A phenylalanine surrounded by lysines stands out on one helix of our target, a DUF4890 domain-containing protein from Flavobacterium sp. Its oily ring belongs to a helical site rich in positive charge, and facing that site is a 66-residue minibinder with three helices.

The target: MKNSTLFIMVFLATVSTGFAQKATSDQQALALTEKMQTQIKFNDDTKAKVYAINLDFIVKTQQLRDSDAGKAQKFKSLKSYDDKRATELKKVLTPSEYKLFETFREENREEMKQRYKDRKNE

The starting binder: EEEESSEDDEKIAEKLFRLMLKLNFGGGDDDVEKEIESILESTPDDNPAITEAVDMGIELFIDQYQ

Here is the predicted structure of the unmutated complex.
Amino acid sequence: MKNSTLFIMVFLATVSTGFAQKATSDQQALALTEKMQTQIKFNDDTKAKVYAINLDFIVKTQQLRDSDAGKAQKFKSLKSYDDKRATELKKVLTPSEYKLFETFREENREEMKQRYKDRKNE
Amino acid sequence: EEEESSEDDEKIAEKLFRLMLKLNFGGGDDDVEKEIESILESTPDDNPAITEAVDMGIELFIDQYQ
Repeated sequence: MKNSTLFIMVFLATVSTGFAQKATSDQQALALTEKMQTQIKFNDDTKAKVYAINLDFIVKTQQLRDSDAGKAQKFKSLKSYDDKRATELKKVLTPSEYKLFETFREENREEMKQRYKDRKNE
Repeated sequence: EEEESSEDDEKIAEKLFRLMLKLNFGGGDDDVEKEIESILESTPDDNPAITEAVDMGIELFIDQYQ
């Protein structure tokens, strides 16, 4: 069981959806927030608030993705969650920081189109 | 009349994904949202290509920076 903490996280990520889902949501929220901080340059106090907003969004959206809801209901819920995220980000980001956030999201559009094509091919 | 429905489904799915991309990046366009809803309501819930596009669109909103 030496180094078991590291092995347990890797092993459980491949075997247990419950534990992996929780660790994955937290890790995704942190990774996203750190990328946003690198691009937008907000301070660490703002980072903590942005992290909480991103985590809430990611958890709810992952639950939605995994749910049995119909496609139209999934889209409607997704839009609601995204609107709330944007509203909360406006409260914690300065106007210039929020504009940078929007700019960096738009720059990823072509990359996301390529990821979609890559998934269809393999 | 032929097996072209899966290719038509793939074109519809690609359009849907592009609309979701446009919406996610702050288009704020009611026409875009209504067009997405129209596509979703006019296609079967179990259509595999459309379902994949919705799921990929949800992934887009989760991972807004890649």

Every structure and effect on binding described here is computed, with no laboratory measurement behind it.

At the start, the binder's second helix lies against that ring, Phe75. Its first helix meets the target's Met112 and Tyr116, while its third offers acidic side chains to the target's Arg65 and Lys74. Each variant adds mutations to the running best, initially this starting design.

If Ala53 to Arg and Ile62 to Met are introduced, the predicted verdict is weaker binding. Both sit in the third helix. Arg53 only grazes the target's Tyr116, as alanine does, while Met62 keeps contact with the target's Thr61 but loses Gln62. The binder shifts, gaining some contacts but breaking the hydrogen bonds from its Asn24 to the target's Arg105. Neither mutation is kept.

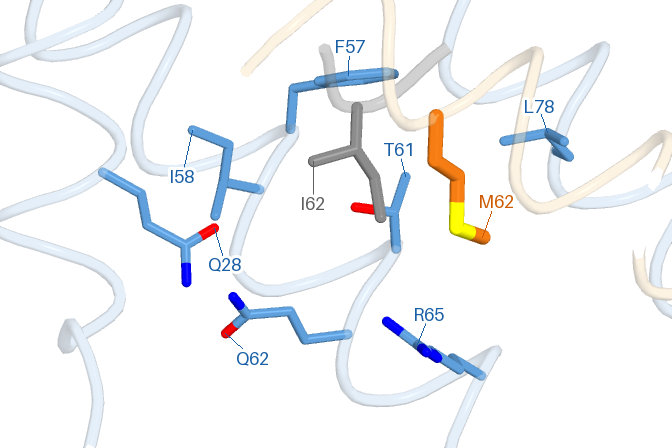
Ile62 to Met, with the old side chain in gray, the new in orange, and target residues including Thr61, Gln62 and Arg65 in blue. Only one of the repeated predictions is pictured each time, with dashes for its possible hydrogen bonds; the text counts only contacts that most of the models share.

With Phe17 to Ala and Ile58 to Met, the binder is expected to bind far less avidly. Alanine removes a first-helix ring that rests on the target's Met112 and Tyr116, and methionine replaces a branched third-helix residue beside the target's Arg65 and Lys74. The variant cannot be placed reliably on the target, so the cause stays uncertain. The starting design stands.

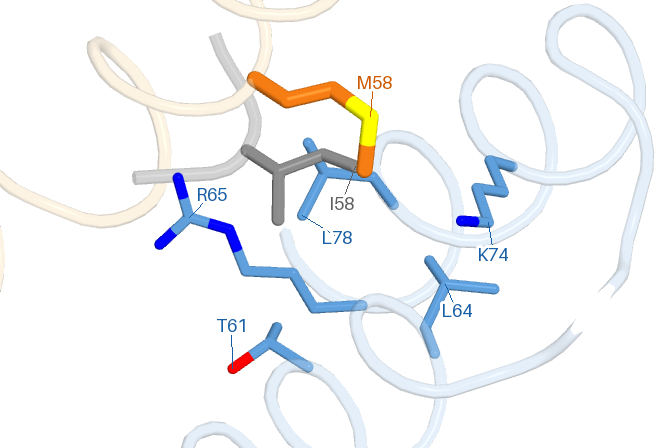
Ile58 to Met beside the target's Leu64, Arg65 and Lys74.

Glu14 to Phe, Phe25 to Leu and Ala53 to His modify the binder next, and its predicted affinity falls. Of the original residues, only Phe25 is well engaged, reaching from a loop to the target's Arg105, Glu106, Asn108 and Arg109. Leucine may cover that stretch less well, but there is no trustworthy pose to check. The mutations are dropped.

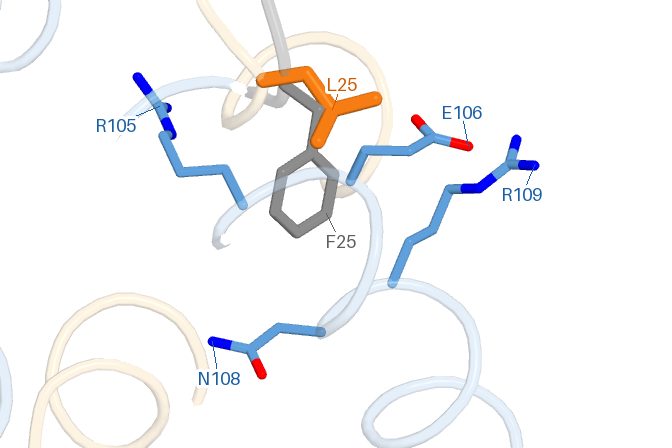
Phe25 to Leu near the target's Arg105, Glu106, Asn108 and Arg109.

If Glu10 to Met, Ile36 to Gly and Gln64 to Leu go in, the forecast is little change. Near the binder's end, Leu64 trades hydrogen bonds to the target's Arg105 and Asn108 for contact with Asn108, Glu111 and Met112. Met10 gives up a salt bridge to the target's Lys120, and Gly36 hardly reaches Phe75. Gains and losses may cancel, and the running best stays.

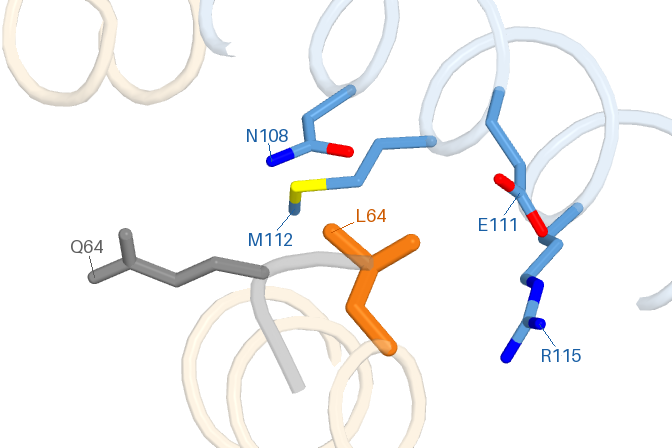
Gln64 to Leu by the target's Asn108, Glu111 and Met112, with the old binder overlaid on the new pose.

With Phe17 to Gly, Asn24 to Phe and Ile50 to Val, the binder is predicted to bind more avidly. At the end of the first helix, Asn24 hydrogen-bonds to the target's Arg105, whereas Phe24 settles against Phe75, Leu78, Lys79 and Asp82. A ring suits the oily surface there and plausibly drives the gain, though it is not tested alone. Val50 still touches the target's Lys71, and Gly17 shows that the old ring is dispensable in this combination. This becomes the running best.

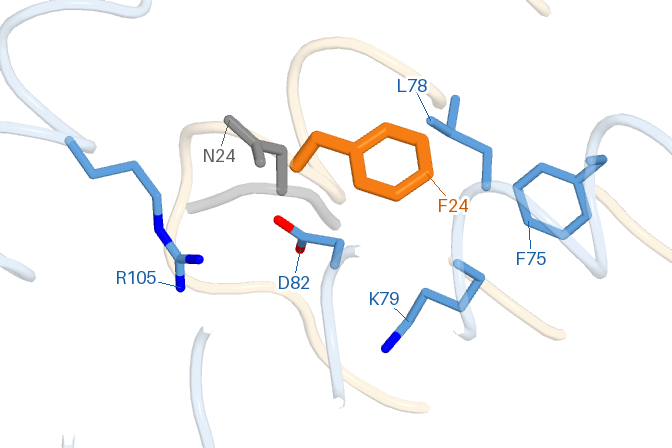
Asn24 to Phe among the target's Phe75, Leu78, Lys79, Asp82 and Arg105.

The binder next takes Ala53 to Met and Ile62 to Ser, and its computed affinity holds steady. Met53 makes fuller contact with the target's Tyr116, while little Ser62 only skims Gln62 and Arg65, the target residues that isoleucine leans on. One change may offset the other, and neither is carried forward.

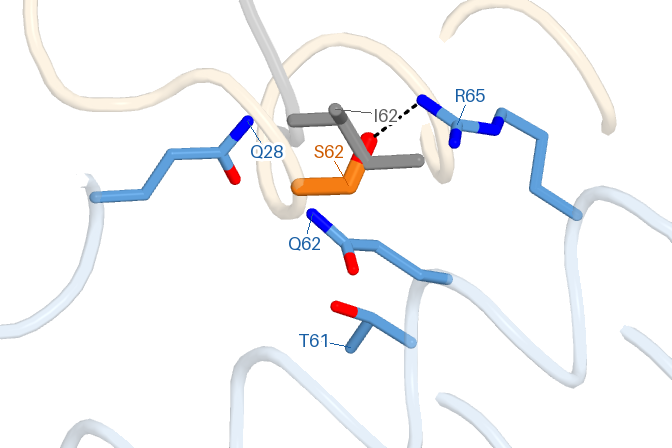
Ile62 to Ser near the target's Gln28, Thr61, Gln62 and Arg65.

If Glu14 to Arg and Val50 to Glu are introduced, modelled binding stays about the same. Glu50, early in the third helix, forms a salt bridge with the target's Lys71, but the binder's Asp45 loses its own, so the lysine seems merely to change partners. Arg14 finds no lasting contact. The running best is unchanged.

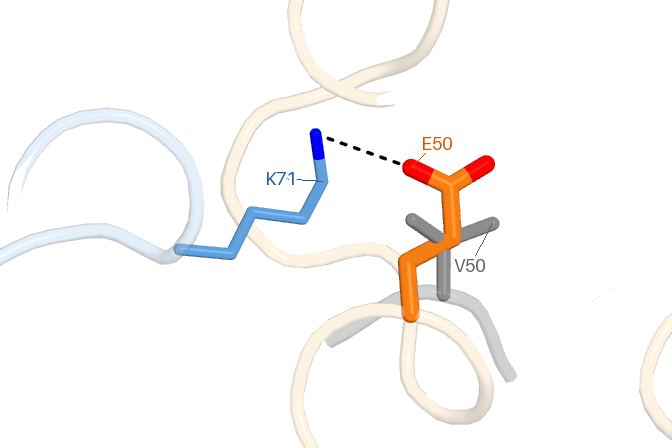
Val50 to Glu beside the target's Lys71.

With Pro44 to Lys, Thr51 to Asn and Phe61 to Met, the binder is expected to hold on more tightly. In the second loop, Lys44 preserves a backbone hydrogen bond to the target's Lys71, which Asn51 engages more fully than threonine does. Flexible Met61 meets the same hydrophobic target residues as the ring it replaces, Phe57 and Leu78. Nearby, the binder's Asp63 gains a hydrogen bond to the target's Gln28, and its Gln64 reaches Leu32, suggesting that this end seats better. All three mutations are kept.

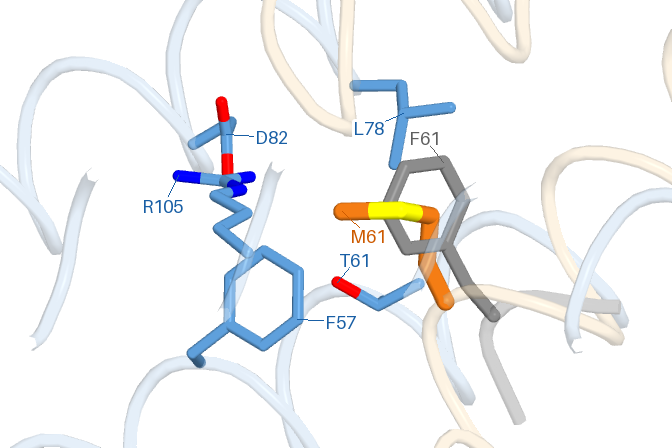
Phe61 to Met among the target's Phe57, Thr61, Leu78 and Asp82.

Glu14 to Val, Leu21 to Gln and Phe25 to Ala alter the binder, and its predicted affinity drops. Leu21 spans the target's Met112, Lys113 and Tyr116, but polar Gln21 retains only Lys113. Ala25 also lets go of Met112, despite a new backbone hydrogen bond to the target's Glu106, and Val14 remains peripheral. Uncovering the greasy methionine is a likely cost. The variant is set aside.

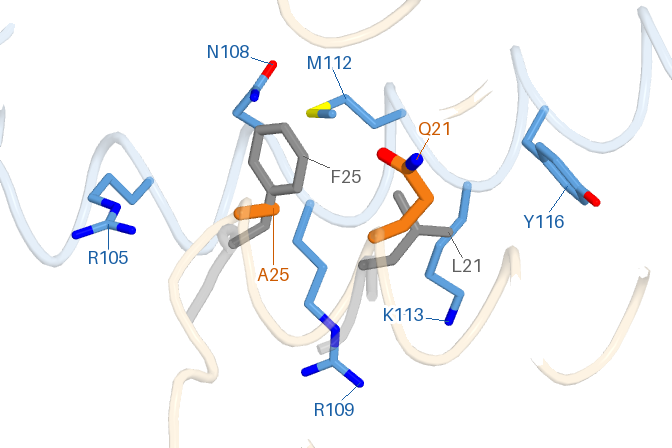
Phe25 to Ala and Leu21 to Gln facing the target's Arg109, Met112, Lys113 and Tyr116.

If Leu21 to Ile and Tyr65 to His are made, the computed verdict is an improvement. Ile21 keeps leucine's target partners and adds Arg109, extending the hydrophobic cover. In the tail, His65 still lies against the target's Gln28, Ala31 and Leu32, but exchanges hydrogen bonds to Gln28 and Arg115 for a backbone one to Lys35. Either mutation could be responsible, and both join the running best.

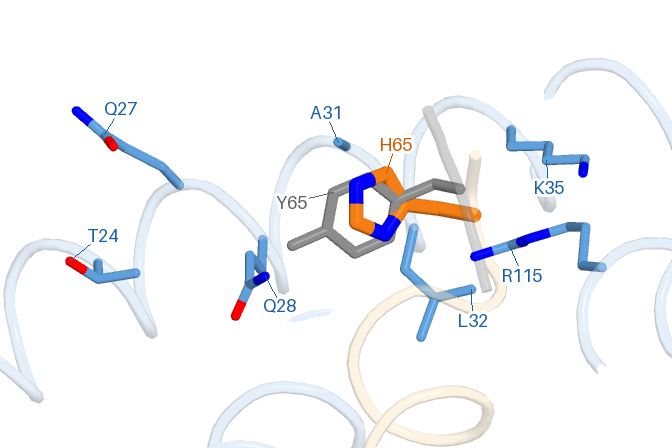
Tyr65 to His near the target's Gln28, Ala31, Leu32 and Lys35.

With Val54 to Trp and Ile58 to Phe, the binder is predicted to bind far more weakly. These third-helix rings find new target partners, Lys74 and Phe75 for Trp54, and Leu78 in place of Lys74 for Phe58. Yet the binder's Leu40, Thr43 and Lys44 all lose their backbone hydrogen bonds to the target's Lys71. The added bulk probably pries that region open, and both mutations are discarded.

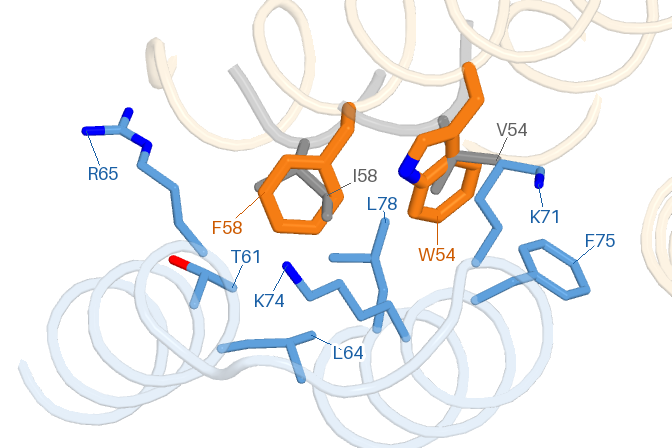
Ile58 to Phe and Val54 to Trp by the target's Arg65, Lys71, Lys74, Phe75 and Leu78.

The binder receives Arg18 to Phe and Met56 to Asp, and its modelled affinity scarcely moves. Unlike the arginine, Phe18 reaches from the first helix to the target's Lys113, Tyr116 and Lys117. Shorter than methionine, Asp56 keeps the target's Tyr116 but loses Arg119 and Lys120, and the binder's salt bridges to those two also disappear. It looks like an even trade, and neither mutation stays.

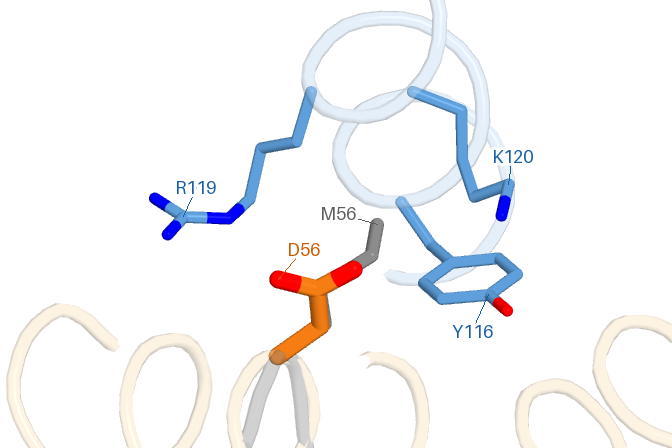
Met56 to Asp beside the target's Tyr116, Arg119 and Lys120.

If Phe25 to Met, Leu40 to Val and Asp45 to Leu are introduced, the prediction is impaired binding. Met25 preserves the ring's contacts and adds others, but Val40, in the second helix, falls short of the target's Phe75. Leu45 offers the target's Lys71 a backbone hydrogen bond in place of a salt bridge, and the binder's Thr43 loses its backbone bond there. Those losses seem the likelier cause. The running best stands.

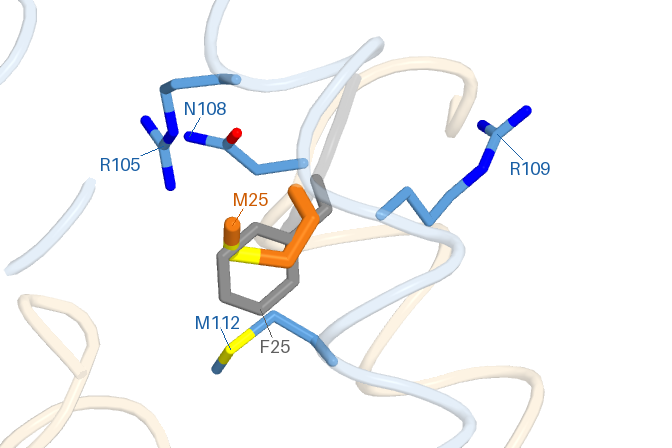
Phe25 to Met near the target's Asn108, Arg109 and Met112.

With Glu10 to Trp, Met56 to Ser and Gln66 to Tyr, the binder is expected to bind less avidly. The terminal Tyr66 engages much more of the target than glutamine does, including Met36, Phe101 and Phe104. However, Trp10 cannot form a salt bridge with the target's Lys120, Ser56 swaps broad contact for a hydrogen bond to Arg119, and the binder's Asp63 loses its polar links. The new surface apparently fails to repay this, and nothing is kept.

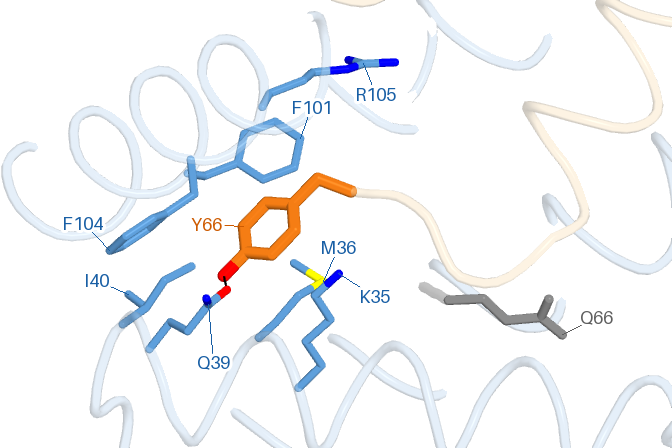
Gln66 to Tyr by the target's Met36, Gln39, Phe101 and Phe104, with the old binder overlaid on the new pose.

Glu33 to Thr and Leu60 to Met modify the second and third helices, and predicted affinity stays level. Thr33 touches the target's Phe75 and Lys79 just as glutamate does. Met60 remains on the target's Tyr116 while trading Arg115 for Met112. Both positions appear to allow some latitude, but the running best does not change.

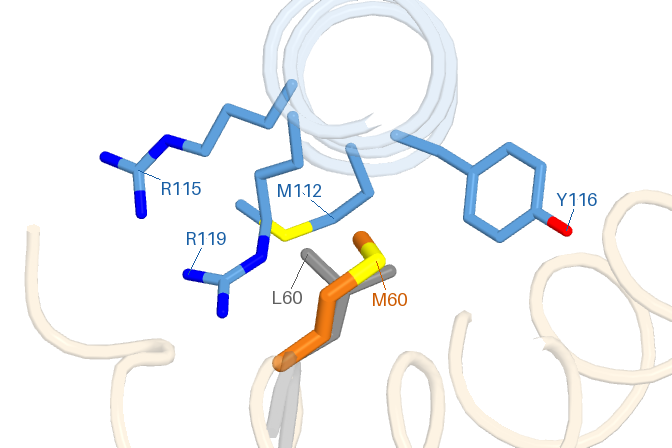
Leu60 to Met among the target's Met112, Arg115 and Tyr116.

If Phe24 to Tyr, Glu37 to Pro and Ile58 to Asp go in, the computed verdict is a severe impairment. No dependable pose emerges, so the reasons are conjecture. Tyrosine adds a hydroxyl near the target's Phe75 and Leu78, proline can disrupt the binder's second helix where it meets Phe75, and aspartate puts a charge where isoleucine touches the target's Leu64. All are dropped.

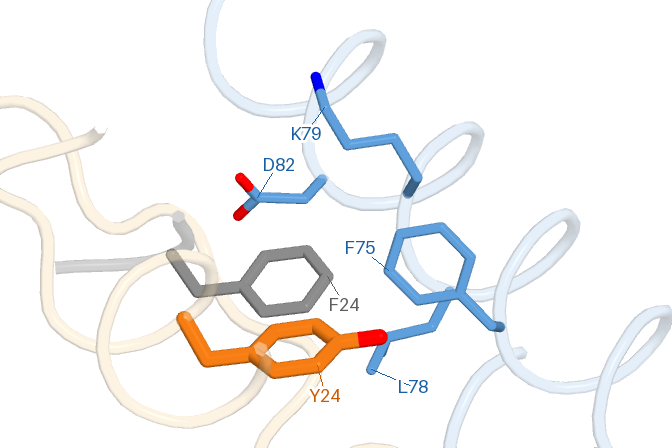
Phe24 to Tyr near the target's Phe75, Leu78, Lys79 and Asp82, with the variant overlaid on the earlier pose.

With Ala13 to Pro, Phe24 to Val and Gln64 to Trp, the binder's predicted grip is far weaker. Val24 still touches the target's Leu78 but no longer reaches Phe75, Lys79 or Asp82, and Pro13 may distort the first helix. Either could outweigh Trp64, which keeps the target's Leu32 and adds Met112. The variant is not retained.

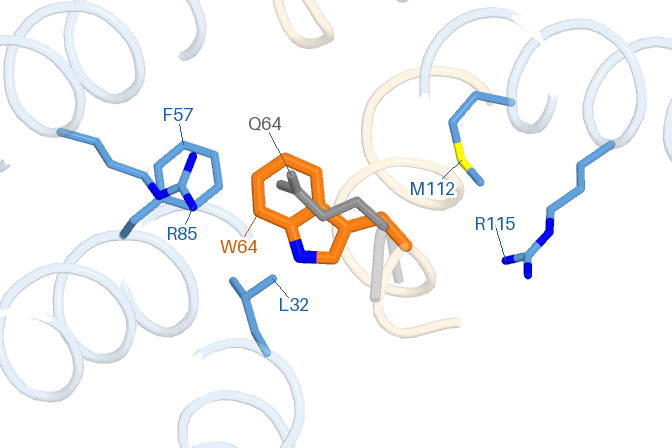
Gln64 to Trp near the target's Leu32, Phe57 and Met112.

The binder takes Glu33 to Trp, Ala53 to Leu and Glu59 to Arg, and its modelled affinity falls sharply. Glu59 forms a salt bridge from the third helix to the target's Arg65, so Arg59 sets positive against positive, a plausible source of trouble. Trp33 keeps glutamate's partners, but the pose shifts, bringing Leu53 to the target's Met9 and pulling the binder's Ile21 off Met112 and Lys113. The running best stays.

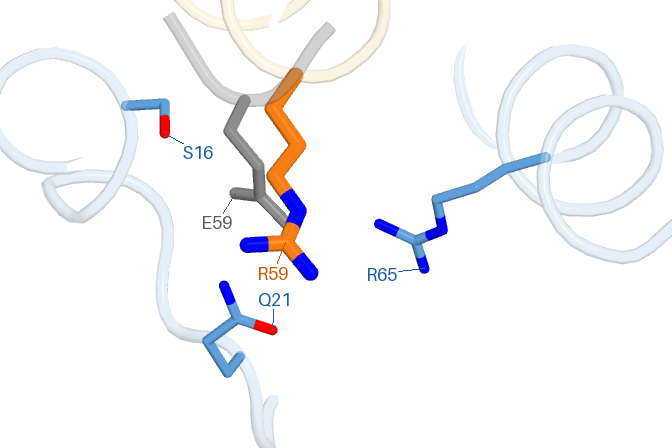
Glu59 to Arg by the target's Ser16, Gln21 and Arg65, with the old binder overlaid on the new pose.

If Asp31 to Lys and Met56 to Asp are introduced, the expected result is no real change. Position 31, in the second helix, has no consistent target contact either way. Asp56 gives up the target's Tyr116 and Lys120 and forms a salt bridge with Arg119, but the binder's Asp63 loses its own, seemingly another swap of partners. Neither mutation is kept.

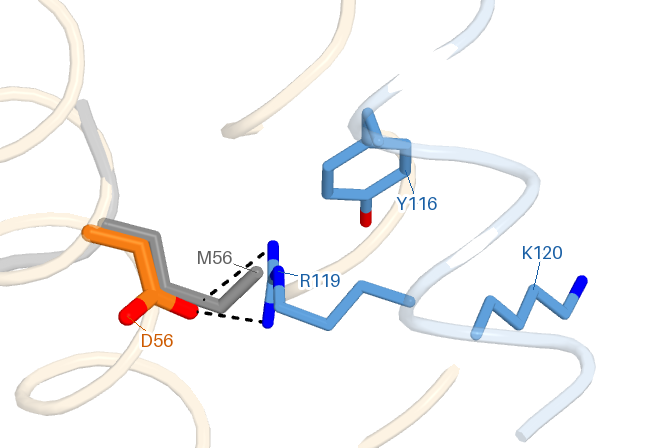
Met56 to Asp facing the target's Tyr116, Arg119 and Lys120.

The overall best therefore carries Phe17 to Gly, Leu21 to Ile, Asn24 to Phe, Pro44 to Lys, Ile50 to Val, Thr51 to Asn, Phe61 to Met and Tyr65 to His. Its predicted binding is far better than the starting design's, and its interface is modelled with confidence.

The final binder: EEEESSEDDEKIAEKLGRLMIKLFFGGGDDDVEKEIESILESTKDDNPAVNEAVDMGIELMIDQHQ

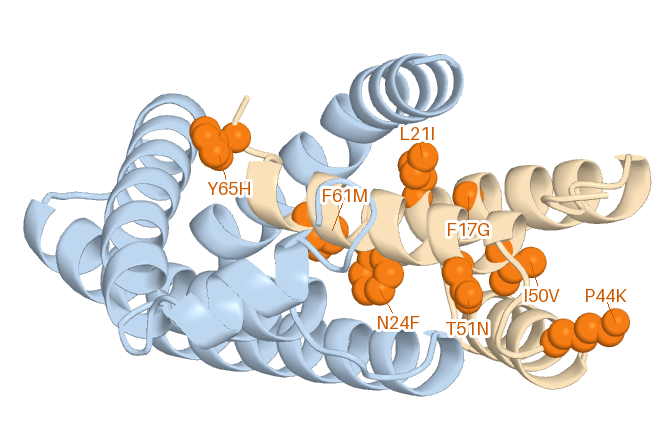
The final complex, with the target in pale blue, the binder in pale orange, and side chains that differ from the start as orange spheres.

Against this target, the predictions favor hydrophobic side chains fitted between the charges. On the binder, that means Phe24 and Leu40 around the target's Phe75, Ile21 and Phe25 over its Met112, Met61 against its Phe57 and Leu78, and a ring such as His65 beside its Leu32. They also favor acids at binder positions 45, 55 and 59, facing the target's Lys71, Lys74 and Arg65, and a second loop whose backbone stays close to Lys71. Every variant that replaces the binder's Ile58 fares far worse, although always with other mutations present.

Since mutations arrive in groups, the cautions are inferences too. The predictions argue against crowding binder positions 54 and 58 with large rings, shrinking 24 or 40, placing proline inside a helix, or facing the target's Arg65 with a positive charge. They show little reward for offering a second acid to a basic residue that already has a partner, and favor new contacts that leave the main anchors in place.